# Reading a Binder Interface, One Mutation at a Time

A phenylalanine lies on a helix of the target, surrounded by acidic side chains. A binder here must offer something greasy to the aromatic ring and something positively charged to the acids around it. The target is a GIY-YIG catalytic domain-containing protein from Eubacteriales, and the binder is a small helical protein.

Target sequence: MKDKKSKKALRAQYEERTITGGVYVIRNTQSGQILLESTTDLTGSRNRFDFARKTGAGVNLKLQRDWSHLGGDQFEFEVLETLDKSETQTGEAFAEDLEVLEEFWQEKLKDAYFY

Starting binder sequence: RRRRRETAEEMLRLLEKAAERSGNKEWLRRRARRLLEFLREFAGGEEDEEVEEMIEEVERLLRRIR

Folding the sequences together gives this model.
């Protein structure tokens, strides 16, 4: 009980301080077409996707046509790679790292069917 | 195909760009190792001086960011 509380509190503090960005795809499961994006706030991007599925609002412009025809349930959000922000790194430097990481994934997936 | 060499060249360019800008050594090391794996698979199919030079470049970068 004591050890459990102490470790939980330390982990929660670490997780709250840690800013996690990443590279993800939103996949149209009917066509296989993907939207590849990076974000400095992976949780925020996932939450926006979930909101769009529930409500139909805030759908990315590139997806809107297919979303209106197929419905949000035909789309999936998949994280390809995460990157934690360094404590000493500026937000701008973090965003630049993620842009390069996105370029790596763009090159790796260059034969994919992109939006 | 010949597009594999082009892909490797672009990934090396991106790796060098990242190494000049980023202080995140674990991320850089991970990228470098993946590129080495890609290059070594490629070299097994055909002898290519440019591929060997790229391997050496990535290995130098890994030593630098240790």
């Amino acid at each position: 009980m004591k050890d459990k509380k102490s470790k939980k509190a330390l982990r929660a503090q670490y997780e709250e301080r840690t800013i996690t960005g990443g590279v993800y795809v939103i996949r149209n499961t009917q066509s296989g077409q993907i939207l590849l994006e990076s974000t400095t706030d992976l949780t925020g991007s996932r939450n926006r996707f979930d909101f769009a599925r529930k409500t139909g609002a805030g759908v990315n412009l590139k997806l809107q046509r297919d979303w209106s025809h197929l419905g949000g349930d035909q789309f999936e959000f998949e994280v390809l790679e995460t990157l934690d922000k360094s404590e000493t790194q500026t937000g701008e430097a973090f965003a630049e790292d993620l842009e390069v990481l996105e370029e790596f994934w763009q090159e790796k997936l260059k034969d994919a069917y992109f939006y | 195909r010949r597009r594999r060499r082009e892909t490797a060249e672009e990934m090396l360019r991106l790796l060098e760009k990242a190494a000049e800008r980023s202080g995140n050594k674990e991320w850089l090391r991970r990228r470098a190792r993946r590129l080495l794996e890609f290059l070594r698979e490629f070299a097994g199919g055909e002898e290519d001086e440019e591929v060997e030079e790229m391997i050496e470049e990535v290995e130098r970068l890994l030593r630098r960011i240790r």

The phenylalanine is the target's Phe104. Near it on the target's helices are Glu103, Glu107, Val100, Leu101, Glu96 and Asp97, while Glu81 and Leu83 come from strands. The binder meets them with its first two helices and the loop between. Its Leu14 and Met11 lie against Phe104, its Lys17 pairs with Glu103, and its Arg30 and Arg31 pair with Glu81.

The structures and the effects on binding are all computed, plausible estimates from a prediction model that nobody has checked at the bench. Each round changes the parent, meaning the best design so far. Try to guess each answer before reading it.

## Round 1: L14I

The binder's Leu14, in helix 1, packs against the target's Glu103 and Phe104. What happens when it becomes isoleucine, equally greasy but branched differently?

Prediction: the mutation is inferior by the score, and the starting design stays the parent. Ile14 still packs against Glu103 and Phe104. Nearby, the binder's Leu15 gains Phe104 and its Ala18 gains Val100, while Lys17 loses Val100. These contacts don't explain the drop.

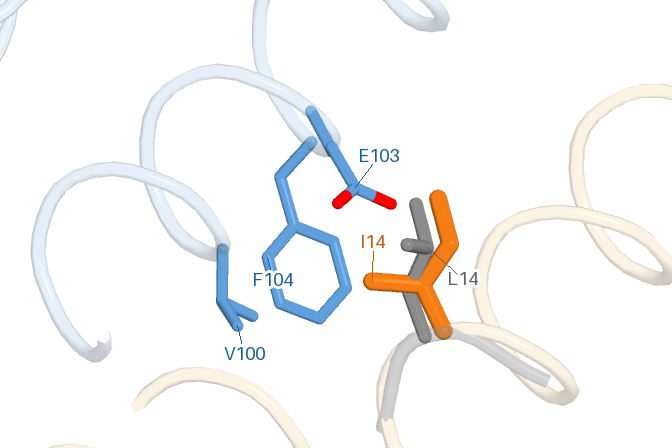
Close-up of L14I, with the old side chain in gray, the new one in orange and the target's Val100, Glu103 and Phe104 in blue. Here and below, any dashes link polar atoms that lie close in one sampled model; the text goes by what most predictions agree on, which may be fewer bonds.

## Round 2: N24L

The binder's Asn24 sits in the loop between helices 1 and 2, making only slight contact with the target's Leu83 and Asp84. What does a leucine do there?

Prediction: superior by the score, so N24L is carried forward. Leu24 now packs against the target's Leu83, Asp97, Val100 and Leu101. The binder's Arg21 also gains a salt bridge with Asp97, though Ser22 loses its hydrogen bond to that residue. A likely reason is that a greasy side chain suits this largely greasy patch better than a polar one.

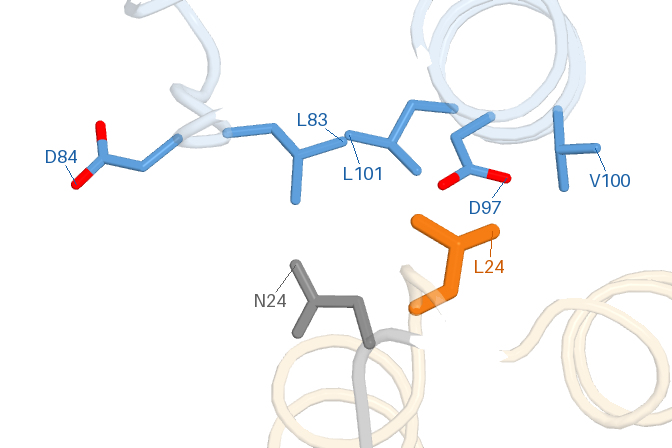
Close-up of N24L with the target's Leu83, Asp84, Asp97, Val100 and Leu101.

## Round 3: L24V

Leu24 of the parent covers Leu83, Asp97, Val100 and Leu101 on the target. Would valine, greasy but smaller, serve as well?

Prediction: L24V is far inferior by the score, and the parent stands. The model settles on no trustworthy placement for this variant, so there are no new contacts to read. Valine's smaller size may leave the patch poorly filled.

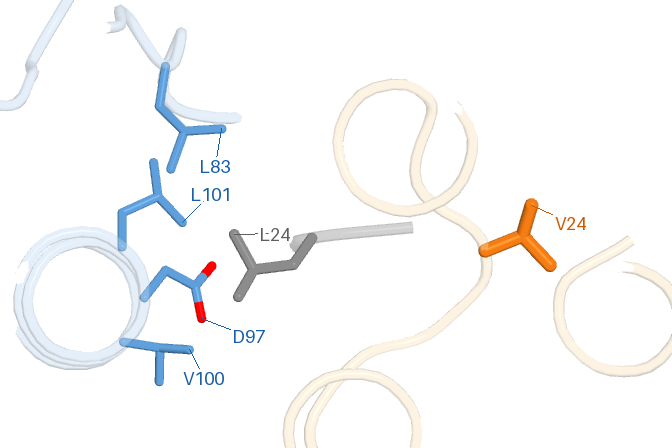
Close-up of L24V, the variant laid onto the earlier design's pose, with the target's Leu83, Asp97, Val100 and Leu101.

## Round 4: L14K and R31F

Two mutations arrive together. The binder's Leu14 packs against the target's Glu103, Phe104 and Glu107. Its Arg31, in helix 2, pairs with Glu81 and packs against Phe104, but lies near the like-charged Lys108. What if they become lysine and phenylalanine?

Prediction: by the score, the pair is far inferior to the parent, which is kept. Again the binding pose is too uncertain to interpret. R31F removes the charge that pairs with Glu81, a plausible cost, but the two effects can't be separated here.

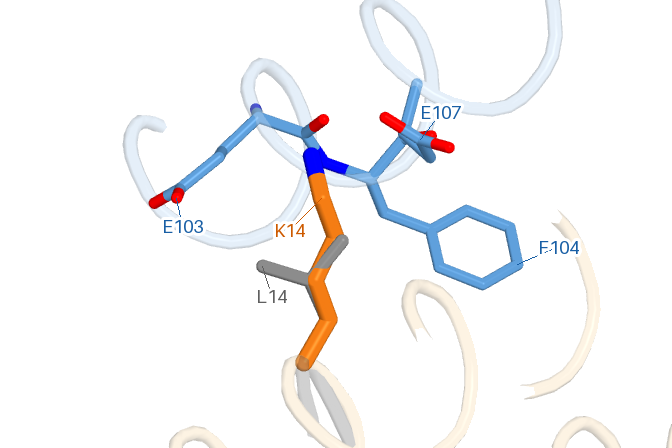
Close-up of L14K, the variant laid onto the earlier design's pose, with the target's Glu103, Phe104 and Glu107.

## Round 5: E10Q

The binder's Glu10, in helix 1, packs against the target's Glu107 while sitting close to two like charges, Glu103 and Glu107. Does neutral glutamine change matters?

Prediction: the two designs are level by the score, and the parent is retained. Gln10 still packs against Glu107, and the clash of like charges is gone. Removing that repulsion seems to be worth little by itself in the model.

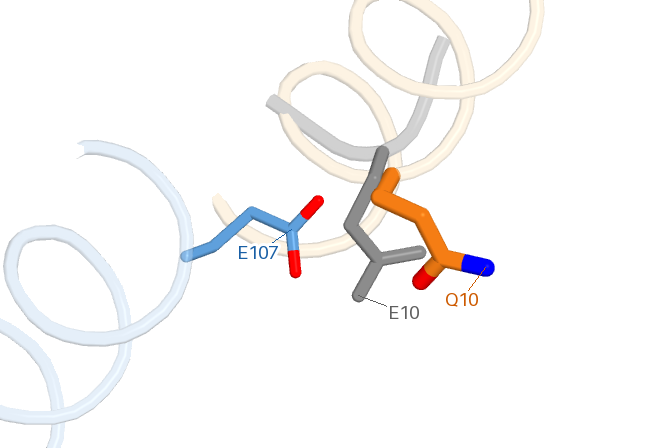
Close-up of E10Q with the target's Glu107.

## Round 6: R21E and L24D

Both mutations fall in the binder's first loop. Arg21 forms salt bridges with the target's Glu96 and Asp97 and hydrogen-bonds to the backbone of Ala93. Leu24 packs against Leu83, Asp97, Val100 and Leu101. How does the loop fare with two acids instead?

Prediction: far inferior by the score, leaving the parent in place. No reliable pose emerges. Both changes put negative charge near target acids, which probably repels, but their shares of the loss are unknown.

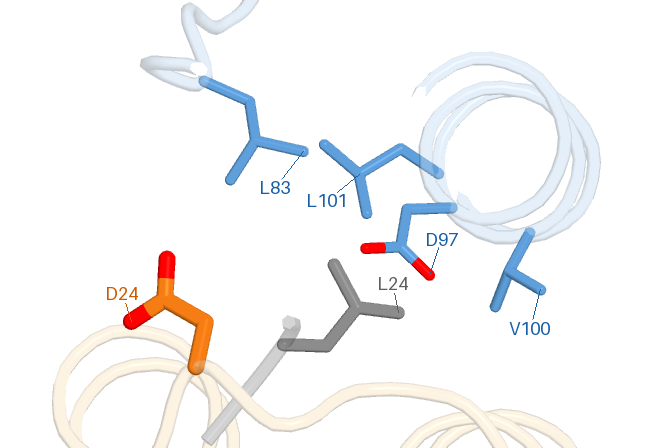
Close-up of L24D, the variant laid onto the earlier design's pose, with the target's Leu83, Asp97, Val100 and Leu101.

## Round 7: R4A and R31H

The binder's Arg4, in helix 1, has no steady contact with the target. Its Arg31 pairs with the target's Glu81 and packs against Phe104, with Lys108 uncomfortably near. What do alanine at 4 and histidine at 31 bring?

Prediction: together they are superior by the score and become the new parent. His31 hydrogen-bonds with Glu81 and packs against both Glu81 and Phe104, while Ala4 touches nothing steadily. Histidine carries less positive charge than arginine, which may ease the strain near Lys108, though the round doesn't isolate either mutation.

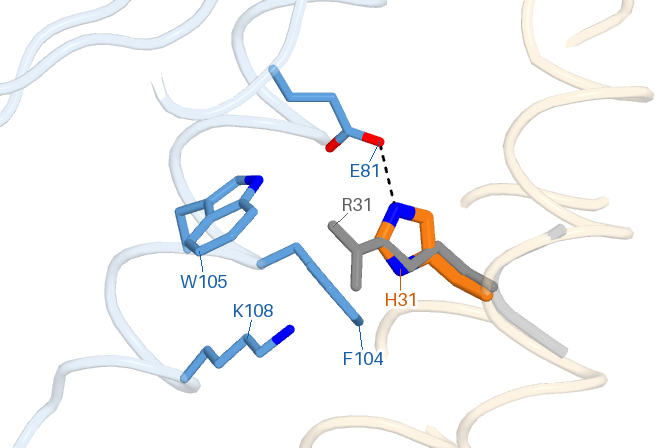
Close-up of R31H with the target's Glu81, Phe104, Trp105 and Lys108.

## Round 8: L14K

This is lysine at position 14 by itself, in the new parent. The binder's Leu14 there packs against the target's Glu103 and Phe104. Can a positive charge among acids replace the greasy contact?

Prediction: L14K proves inferior by the score, and the parent is unchanged. Lys14 packs against Glu107 but no longer against Glu103 or Phe104. The likely cost is the lost greasy contact with the aromatic ring.

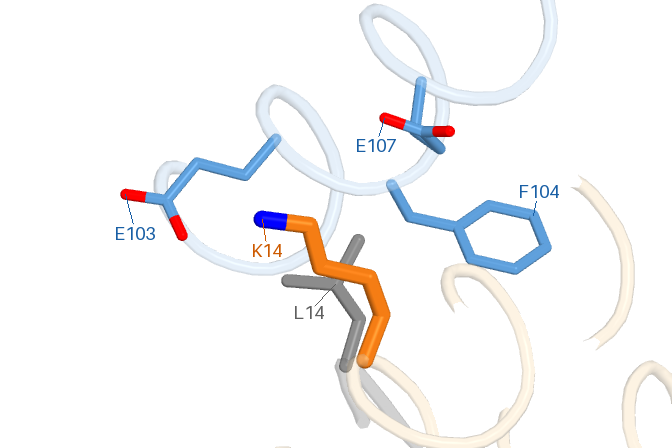
Close-up of L14K with the target's Glu103, Phe104 and Glu107.

## Round 9: T7S and L24N

The binder's Thr7, in helix 1, hydrogen-bonds with the target's Lys110, and Leu24 packs against Leu83, Asp97, Val100 and Leu101. What follows when serine and asparagine take their places?

Prediction: the double mutant is far inferior by the score, so the parent remains. Ser7 hydrogen-bonds with Glu107 instead. Asn24 hydrogen-bonds to the backbone of Asp84 but gives up the packing, and Arg21 loses its contacts with Ala93, Glu96 and Asp97. Losing the greasy side chain at 24 is the likelier cause, in line with round 2.

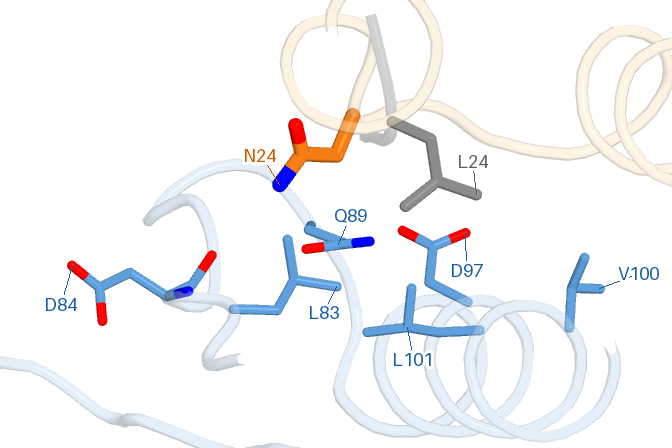
Close-up of L24N with the target's Leu83, Asp84, Gln89, Asp97, Val100 and Leu101.

## Round 10: L14F, R21Y and W27R

Three contact positions change at once. On the binder, Leu14 packs against the target's Glu103 and Phe104, and Arg21 pairs with Glu96 and Asp97. Trp27, in helix 2, hydrogen-bonds with Glu81 and packs against Leu101 and Phe104. Can phenylalanine, tyrosine and arginine take over?

Prediction: the trio comes out far inferior by the score, and the parent holds. The model gives no dependable pose. R21Y removes a positive charge that faces acids, a plausible contributor, but nothing here separates the three.

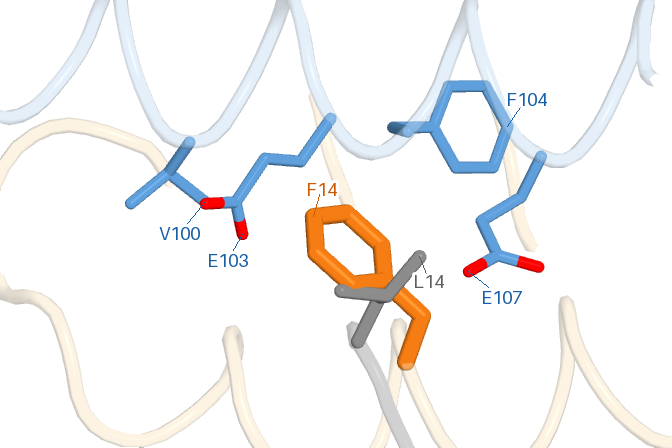
Close-up of L14F with the target's Val100, Glu103, Phe104 and Glu107.

## Round 11: T7S, E10K and L14I

Here are three mutations along helix 1 of the binder. Thr7 hydrogen-bonds with the target's Lys110, Glu10 packs against Glu107, and Leu14 packs against Glu103 and Phe104. What does the combination of serine, lysine and isoleucine do?

Prediction: superior by the score, and the triple mutant becomes the parent. Ser7 hydrogen-bonds with Glu107, Lys10 packs against that same glutamate, Ile14 keeps its predecessor's contacts, and Met11 regains Glu107. Placing a positive side chain beside Glu107 probably helps, but no mutation is tested alone here. L14I on its own was inferior in the starting design.

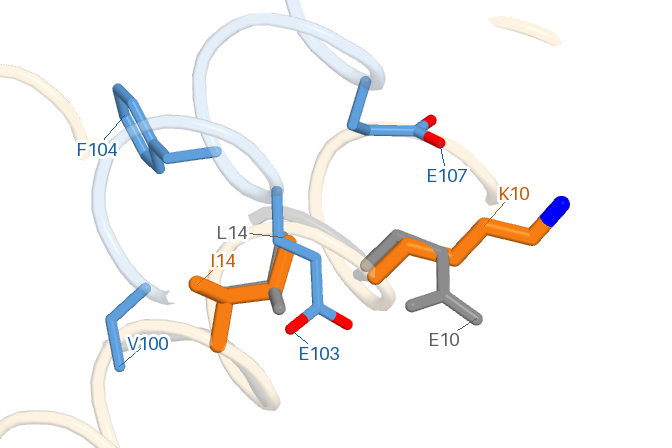
Close-up of L14I and E10K with the target's Val100, Glu103, Phe104 and Glu107.

## Round 12: K17R and L24F

The binder's Lys17, in helix 1, forms a salt bridge with the target's Glu103. Leu24 packs against Leu83, Asp97, Val100 and Leu101. What if the first becomes arginine and the second a bulkier phenylalanine?

Prediction: this pair is far inferior by the score, and the parent is kept. Arg17 preserves the salt bridge. Phe24 still packs against Leu83, Asp97 and Val100 but loses Leu101. Phenylalanine's bulk is the likelier problem, though the pair is never split.

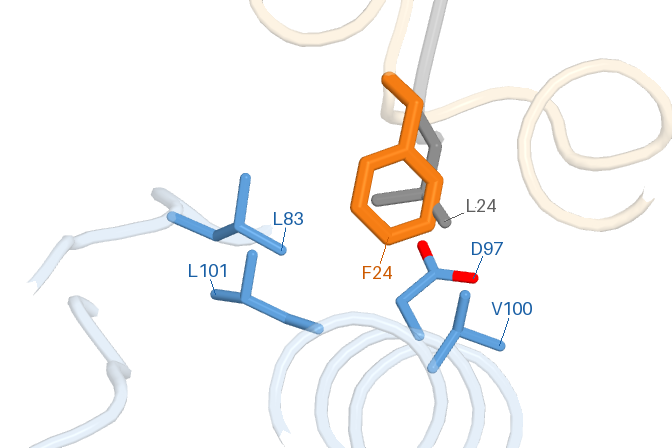
Close-up of L24F with the target's Leu83, Asp97, Val100 and Leu101.

## Round 13: M11Q, G44A and E49P

The binder's Met11, in helix 1, packs against the target's Phe104, Glu107 and Lys108. Gly44, in a later loop, and Glu49, in helix 3, have no steady target contact. Do glutamine, alanine and proline shift the balance?

Prediction: the result is level with the parent by the score, so nothing is carried forward. Gln11 keeps Phe104 but drops Glu107 and Lys108, while positions 44 and 49 still touch nothing steadily. The lost packing has no visible price, and the contacts don't say why.

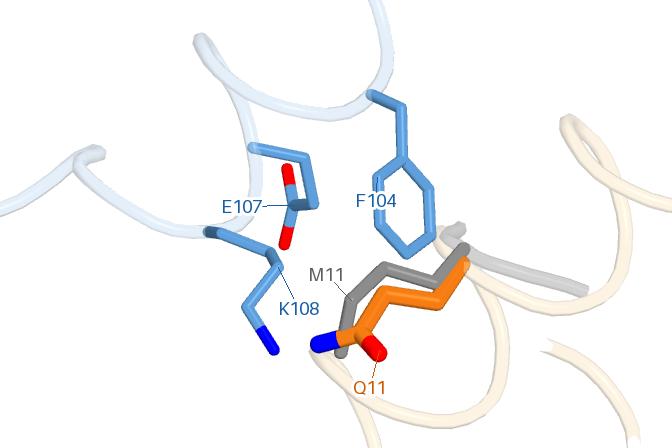
Close-up of M11Q with the target's Phe104, Glu107 and Lys108.

## Round 14: M11Q

Now glutamine replaces Met11 alone, giving up a greasy side chain that packs against the target's Phe104, Glu107 and Lys108. Does the isolated mutation matter?

Prediction: M11Q is on a par with the parent by the score, and the parent stays. Gln11 packs against Phe104 only. Glutamine is similar in size to methionine, which may be why it is tolerated.

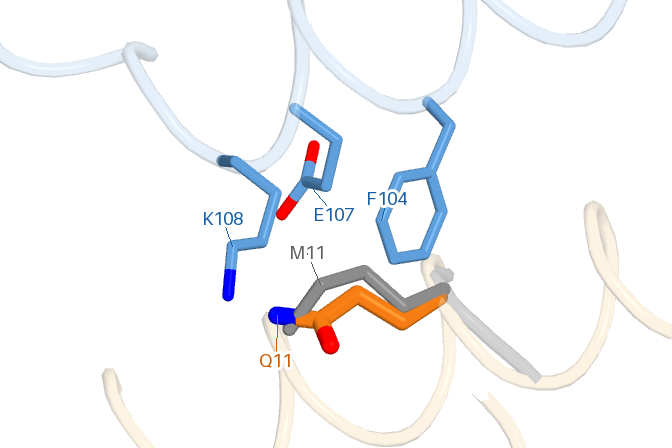
Close-up of M11Q as a single mutation, with the target's Phe104, Glu107 and Lys108.

## Round 15: M11Q, W27M and G45A

M11Q returns, with the binder's Met11 again packed against the target's Phe104, Glu107 and Lys108. Trp27 hydrogen-bonds with Glu81 and packs against Leu101 and Phe104, and Gly45, in a loop, has no steady contact. What do glutamine, methionine and alanine add up to?

Prediction: no real difference by the score, and the parent is retained. Gln11 keeps Phe104, and Met27 keeps Leu101 and Phe104 without the hydrogen bond to Glu81. Ala45 remains out of contact. Met27 is still greasy, which probably preserves much of tryptophan's role.

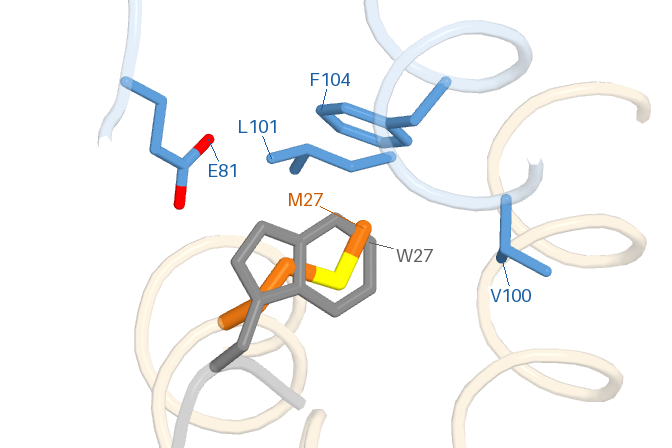
Close-up of W27M with the target's Glu81, Val100, Leu101 and Phe104.

## Round 16: W27M

Methionine now replaces Trp27 alone, the binder residue that hydrogen-bonds with the target's Glu81 and packs against Leu101 and Phe104. Is the large aromatic side chain needed?

Prediction: W27M is neither superior nor inferior by the score, so the parent continues. Met27 packs against Leu101 and Phe104 but loses the hydrogen bond. As before, a flexible greasy side chain appears to be enough.

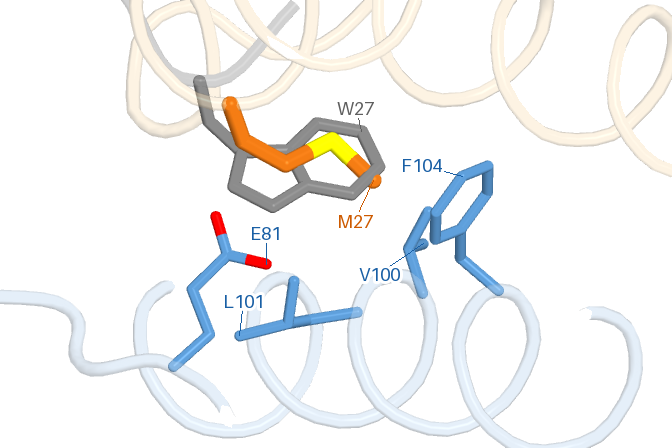
Close-up of W27M as a single mutation, with the target's Glu81, Val100, Leu101 and Phe104.

## Round 17: R3E, L24P and R66Q

The binder's Arg3, in helix 1, forms a salt bridge with the target's Asp111. Leu24 packs against Leu83, Asp97, Val100 and Leu101, and Arg66, at the chain's end, has no steady contact. How do glutamate, proline and glutamine compare?

Prediction: far inferior by the score, with the parent unchanged. Glu3 has no steady contact, and Pro24 packs against Ser86 and Gln89 instead. Lys17 loses its salt bridge with Glu103. R3E reverses a useful charge and L24P loses the greasy patch, so either could contribute.

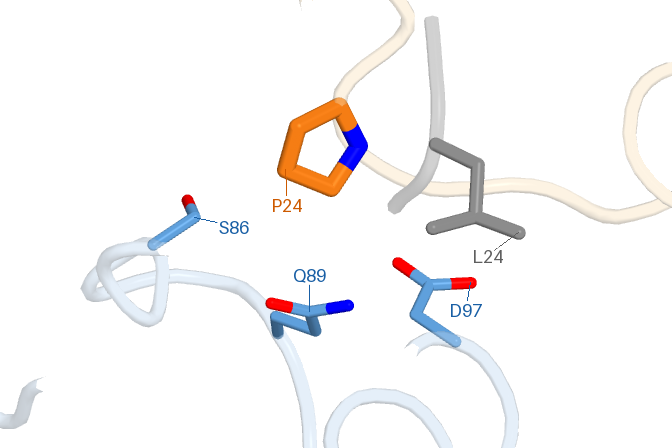
Close-up of L24P, the old binder laid onto the new pose, with the target's Ser86, Gln89 and Asp97.

## The final design

The best design is the parent from round 11, predicted to be far superior to the start. It carries R4A, T7S, E10K, L14I, N24L and R31H.

Final binder sequence: RRRARESAEKMLRILEKAAERSGLKEWLRRHARRLLEFLREFAGGEEDEEVEEMIEEVERLLRRIR

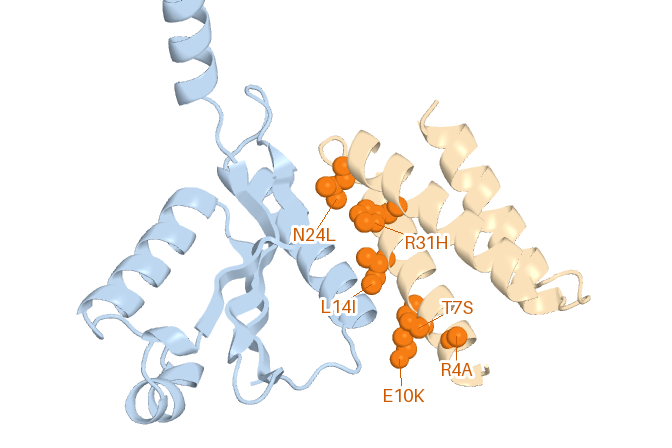
The whole final complex, with the target in pale blue, the binder in pale orange and the side chains that differ from the start as orange spheres.

## What this target wants from a binder

The predictions favor leucine at binder position 24, against the target's Leu83, Val100 and Leu101. Asparagine and valine are each inferior in single swaps. Aspartate, phenylalanine and proline appear only in failing combinations, so their own costs are less certain.

Around Phe104, the predictions favor greasy side chains at position 14, where lysine alone is inferior. Isoleucine loses alone in the starting design yet belongs to the best one, so its value is unsettled. Positions 11 and 27 are more forgiving: glutamine matches methionine at 11, and methionine matches tryptophan at 27.

For the acids, the modelled interface uses positive side chains: Arg3 for Asp111, Lys17 for Glu103, Arg21 for Glu96 and Asp97, and Arg30 for Glu81. Arg30 is never varied, and Arg3, Lys17 and Arg21 change only in failing combinations. Lysine at 10 and histidine at 31 arrive in superior combinations, so their credit is shared.

The predictions advise against adding negative charge opposite these acids, and against trading leucine 24 for a side chain that is polar, smaller or bulkier.